# Designing a minibinder for a gamma carbonic anhydrase family protein

The target is a gamma carbonic anhydrase family protein from Planctomycetota.

Target sequence: MRKIGLVYLAENVVVTGDTRLDAGVNLWFGTVIRGDLATIHLAENVNIQDGCVLHTDFDVSLTLEPGVVVGHSAVIHGTRIGAGSLIAMGARVLSGVELGEECIVAAGAVVPEGKRFPPRSMIMGIPGKVVREVREEEIARVRMINQRYRELAQRYVDGEMAWPYGKPST

Starting binder: MTAKEFLDSLNEKEIIAFAKELAEKTKDKDFKRSLERILDYFGAKNDEEQAAENLKNVMLHYFEEKAKQ

Predicted structure:
């Protein structure tokens, strides 16, 4: 993992086009972010875990607000993800979706095009539907996960992580 | 008549009106907050279609969970 300015990039990430990364953003192994059809903005401390894909439709910008956590193998194709939200592993967020702050999209959920959700929506299933309010302890857990990933990224940069089979080729 | 059949029989305005009534009367604080956040969010955006859809989903989930008890 490399630190470039105030952002953390795994060795094999792909970042293209008009993609803007704010301080504390950390991008993990195998993630692809293409800002080639519209702007992609990742605000402060956004965590993008391994194997994610971030892209957009033509002229529809994507913004991930501060402290958003994107779990392993998630796909985000639009449009606004509110501050402190979790997109859990394997979830798909389709074009035109707007999530308020502190939402949770459950693992493997598929959020249909154009859907909008108020702050603190718990969204589950295929198709993704709000089922209840997000709880305070769940919000606290998302913040803890975000903090721990930032700390882990710094440990990689500081050489505290072993590579017993060598670093990946690029 | 199942909860799903009942809710499916309501139009968007009726879903919203029913959800407002439930939010006022329910003793379940988590359910109350879920309804109120949806009502406030989509009320500010004047979006009856997505308000009704979200409210229906939350009410259906709540009723189905209650029926398992």

Every structure here, and every gain, loss or tie in binding, is computed rather than measured.

## The surface around target P118

The starting binder serves as the template until a candidate improves on it. The first candidate combines F42->Y and N57->Q. Binder F42 rests against target R116 and P118, and binder N57 against target K129. This variant is predicted to bind worse. It adopts no reliable pose, so contacts cannot explain the loss.

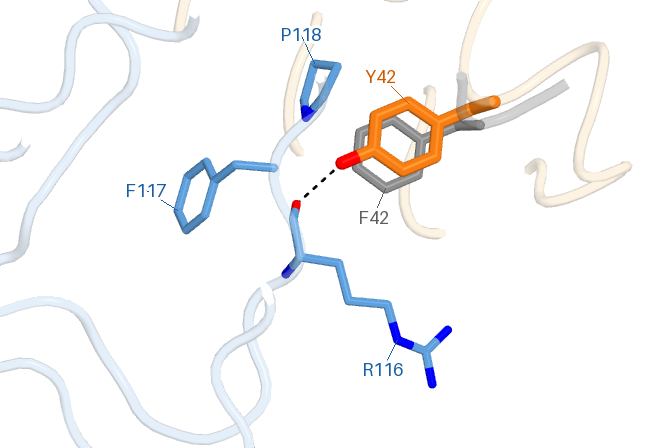
F42->Y beside target R116, F117 and P118, with the old side chain gray, the new one orange and target residues blue. Each close-up shows one of several predicted models, with close polar atoms joined by dashes; the text follows the consensus of the predictions, so the two can differ.

N54->Q lengthens a helix 4 amide that touches target V130. With it applied, predicted binding is roughly maintained. Q54 adds contact with target F117 and a hydrogen bond to the R116 backbone, but binder F42 leaves target P118, perhaps offsetting the gain.

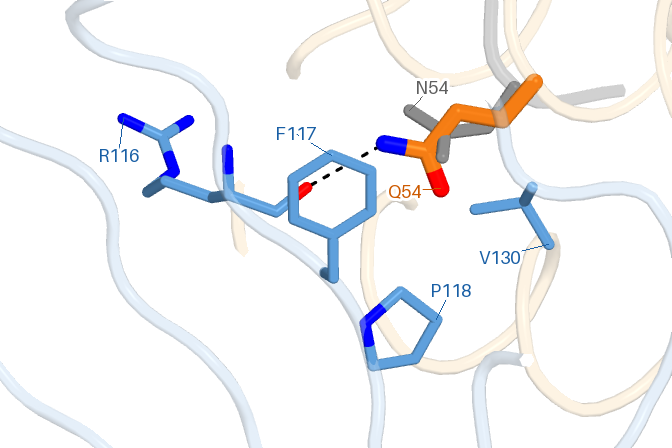
N54->Q with target R116, F117, P118 and V130.

F42->Q replaces the helix 3 ring lying against target R116 and P118. The modelling makes this a far tighter binder, and it becomes the template. Q42 holds no steady contact, although binder N54 now reaches target F117. Removing the ring may let its neighbours settle better.

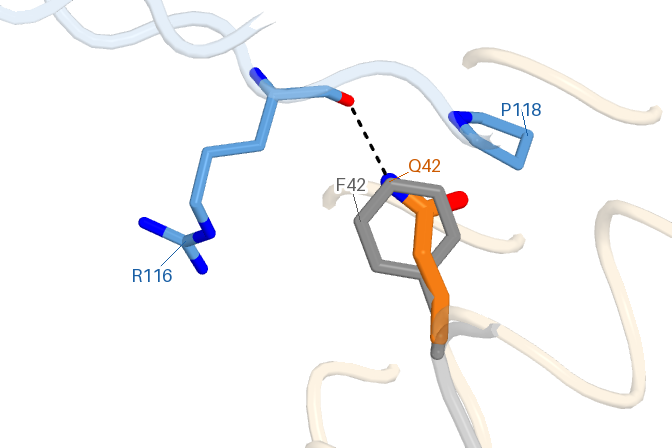
F42->Q with target R116 and P118.

Y41->I alters the adjacent residue, which covers target R116 through P119. With it included, the binder is expected to fall far short of the template. I41 reaches only the prolines, suggesting that a short, branched side chain cannot replace the broad aromatic face.

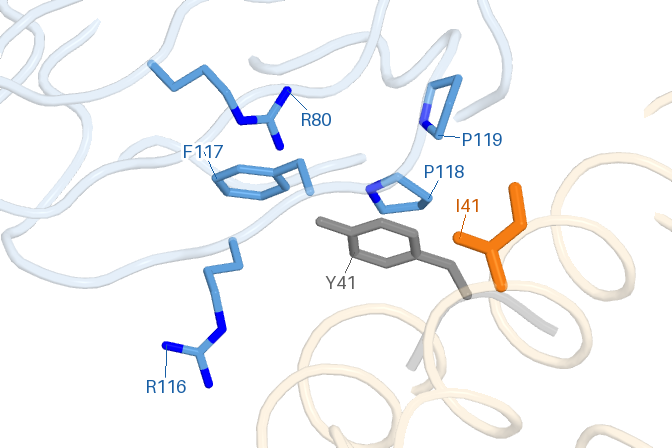
Y41->I with target R80 and R116 through P119.

## Charges and backbone contacts

R37->K and K45->R exchange basic residues on helix 3. Binder R37 forms a salt bridge with target E133 and lies against R120, while binder K45 grazes target R116. The pair leaves a weaker predicted binder. K37 keeps the bridge but stops packing against R120, and R45 pairs with target E98 while approaching the positive R116. Lost packing or repulsion could be responsible.

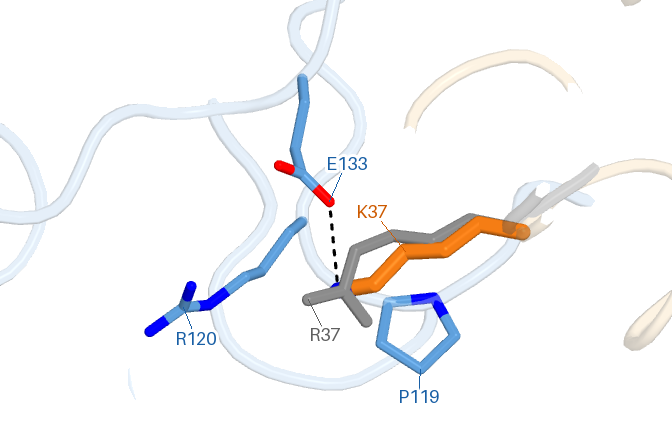
R37->K with target P119, R120 and E133.

S34->E and N54->L come together. Binder S34 hydrogen-bonds to the target E133 backbone, and binder N54 touches target F117 and V130. For predicted binding, the pair is strongly detrimental. No dependable pose emerges. E34 might repel E133, and leucine's side chain cannot form hydrogen bonds.

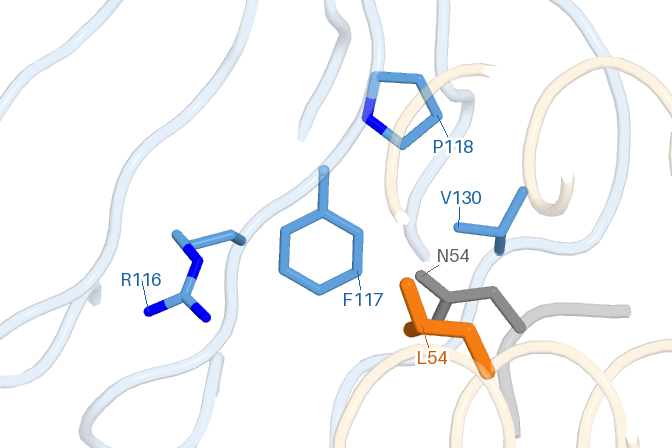
N54->L with target R116, F117, P118 and V130.

R33->Y and E53->K alter two salt bridges, from binder R33 to target E133 and from binder E53 to target K115. This variant is predicted to bind much worse. Its placement is uncertain, but removing one attraction and reversing the other is a plausible cause.

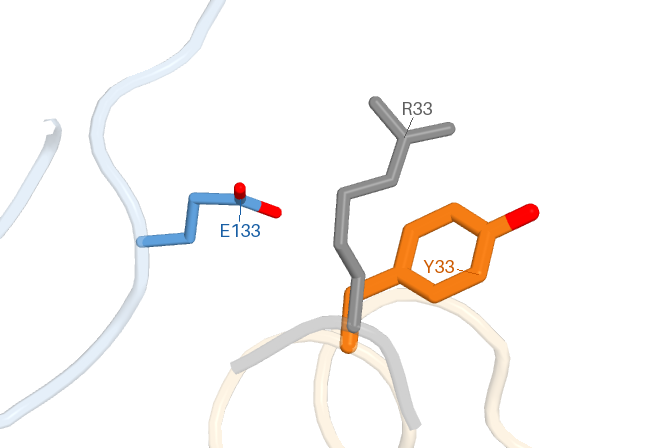
R33->Y with target E133.

Q50->D is paired with N57->Q on helix 4. Binder Q50 hydrogen-bonds to the backbone of target G114 and R116, and binder N57 touches target K129. With both applied, computed binding is greatly reduced. The complex cannot be placed reliably, though aspartate is shorter than glutamine and lacks its hydrogen-bond donor.

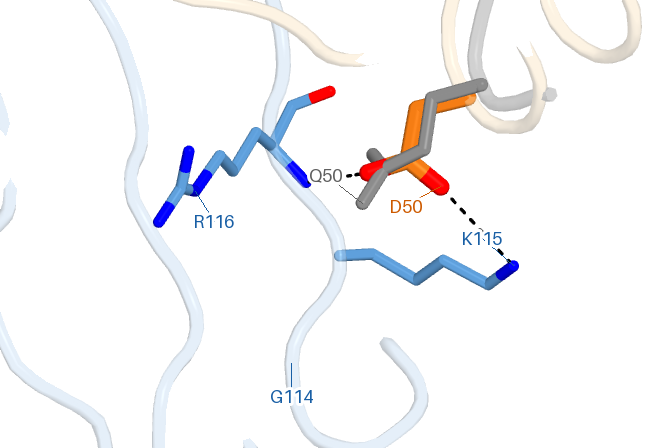
Q50->D with target G114, K115 and R116.

The next candidate joins S34->E to Q50->D, changing the residues that bond to the target backbone at E133 and at G114 and R116. It is modelled as a far looser binder than the template. Again there is no trustworthy pose. Either carboxylate might be poorly suited to approaching backbone carbonyls.

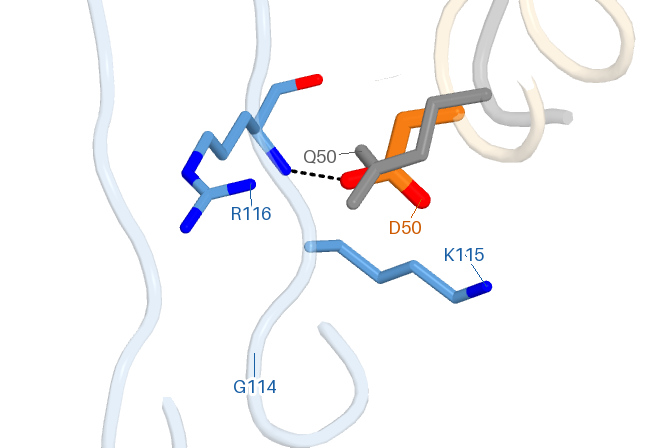
Q50->D beside target G114, K115 and R116.

## The target strands and neighbouring loop

S34->F and H61->F introduce two phenyl rings. Binder S34 bonds to the target E133 backbone, and binder H61 touches target V131. With both included, the binder is expected to outbind the template by a wide margin, and it takes over that role. F34 spreads across target R120, S121, V130, R132 and E133, while F61 covers V131 and R132. The rings probably bury more surface, including the nonpolar stems of charged side chains, though their separate shares are unknown.

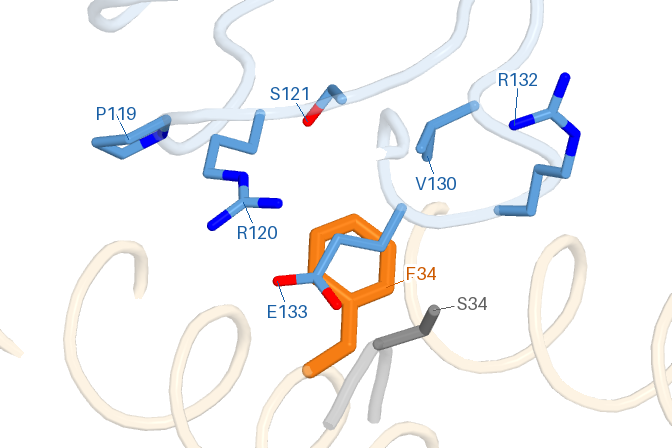
S34->F with target P119, R120, S121, V130, R132 and E133.

I38->Q accompanies N54->S. Binder I38 only brushes target P118, whereas binder N54 now bonds to the target R116 backbone and touches F117 and V130. The pair leaves a much weaker predicted binder. Q38 packs against P118, but S54 merely grazes V130, and binder F34 loses target R120 and S121. Serine seems too short, and glutamine may disturb the packing nearby.

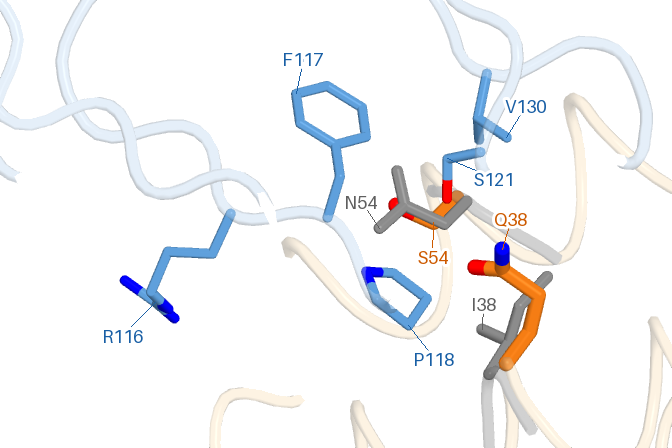
N54->S and I38->Q with target R116, F117, P118, S121 and V130.

K27->D is combined with N54->Q. Binder K27 sits in a loop without lasting target contact, while binder N54 meets target R116, F117 and V130. For predicted binding, the pair is beneficial, and both enter the template. Q54 keeps the same partners and D27 finds none, so the contacts do not explain the gain. N54->Q alone was about neutral on the starting template, but that does not prove D27 responsible here.

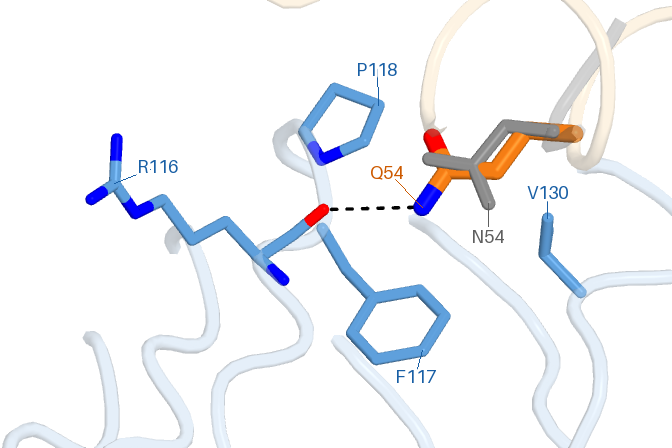
N54->Q beside target R116, F117, P118 and V130.

F34->H arrives with Q50->D. Binder F34 spans the patch between target R120 and E133, and binder Q50 bonds to the target G114 and R116 backbone. This variant is predicted to bind far worse. H34 retains only R132 and E133, and D50 trades its backbone bonds for a salt bridge with target K115. Binder R37 and Y41 also lose bonds to the target backbone. The new charge pair apparently cannot repay these losses.

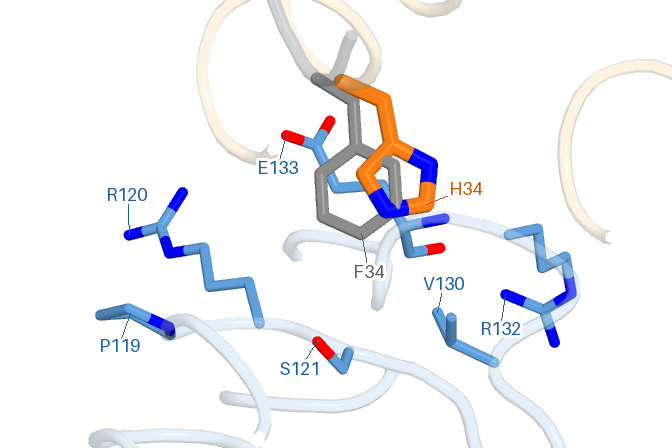
F34->H with target P119, R120, S121, V130, R132 and E133.

## The rim and centre of the interface

K45->R and E53->D both preserve charge. Binder K45 lies against target R116, and binder E53 pairs with target K115. With both applied, computed binding stays about the same, and the template is retained. R45 sits much as lysine did, while the shorter D53 loses its salt bridge, suggesting that this bridge contributes little.

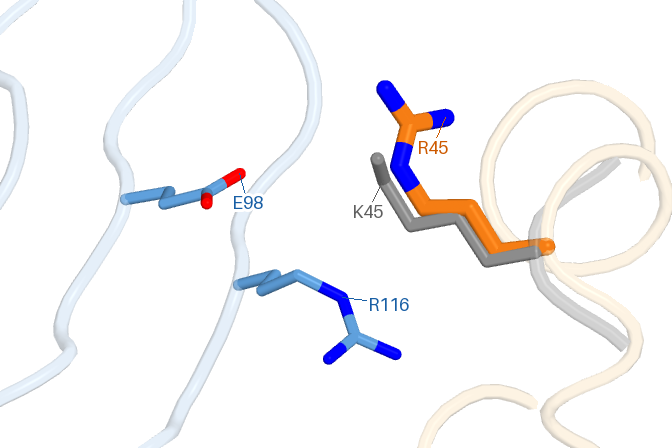
K45->R with target E98 and R116.

I38->M changes the helix 3 residue that brushes target P118. The modelling makes this a much looser binder. M38 only skims target P118 and V130, while binder F34 loses target R120 and S121, as it did in the candidate containing I38->Q. The branched isoleucine may therefore help position its neighbours.

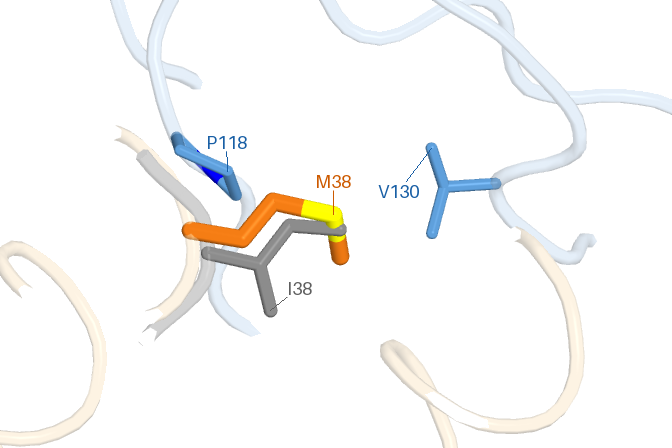
I38->M with target P118 and V130.

R33->K is paired with F34->H. Binder R33 forms a salt bridge with target E133, and binder F34 covers the adjoining patch. With both included, the binder is expected to trail the template badly. K33 loses the bridge and approaches the positive target R120, H34 again reaches only R132 and E133, and binder R37 leaves target P119. The smaller, more polar ring probably covers this patch poorly, although the lost bridge may also matter.

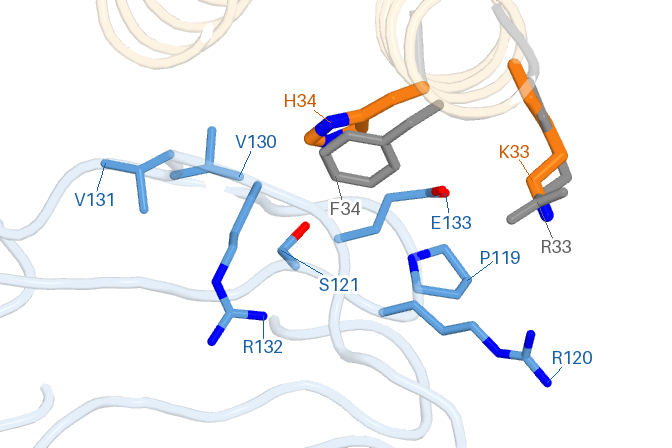
F34->H and R33->K with target P119, R120, S121 and V130 through E133.

R37->F and E53->I replace charges with hydrophobic groups. Binder R37 touches target P118, bonds to the P119 backbone and pairs with E133, while binder E53 pairs with target K115. The result is a far weaker predicted binder, with no credible pose. Since the K115 bridge seemed dispensable earlier, losing R37 is the likelier cause, though neither substitution is isolated.

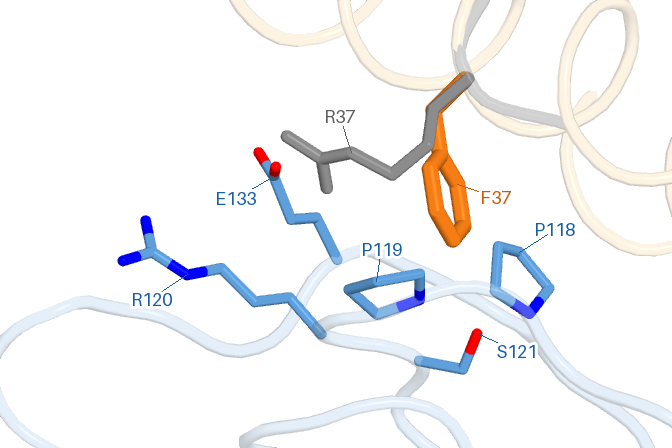
R37->F, laid onto the template's pose, with target P118 through S121 and E133.

## What the target favors

The best design carries K27->D, S34->F, F42->Q, N54->Q and H61->F. It is predicted to bind far better than the start, with a confidently modelled interface.

Final binder: MTAKEFLDSLNEKEIIAFAKELAEKTDDKDFKRFLERILDYQGAKNDEEQAAEQLKNVMLFYFEEKAKQ

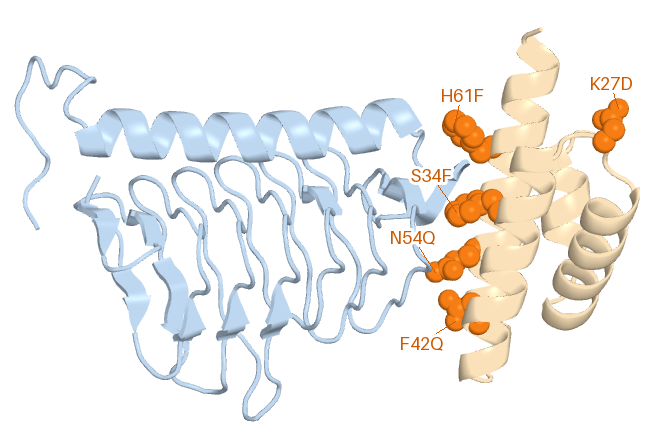
The final complex, with the target pale blue, the binder pale orange and side chains that differ from the start as orange spheres.

The predictions favor aromatic cover at binder positions 34, 41 and 61: tyrosine 41 over the target loop around P118, and phenylalanines 34 and 61 over the strand from V130 to E133. They favor isoleucine at 38 despite its slight direct contact.

The preferred polar groups are arginines at binder positions 33 and 37, facing target E133, and glutamines at 42, 50 and 54, all of which hydrogen-bond to the target R116 backbone in the final model. Binder positions 45 and 53 appear to tolerate changes that preserve charge.

The clearest choices to avoid are phenylalanine at binder position 42, isoleucine at 41 and methionine at 38. Glutamate or histidine at 34, aspartate at 50, leucine or serine at 54, glutamine at 57 and replacement of either arginine also accompany predicted losses, but only in pairs, so those warnings are less certain.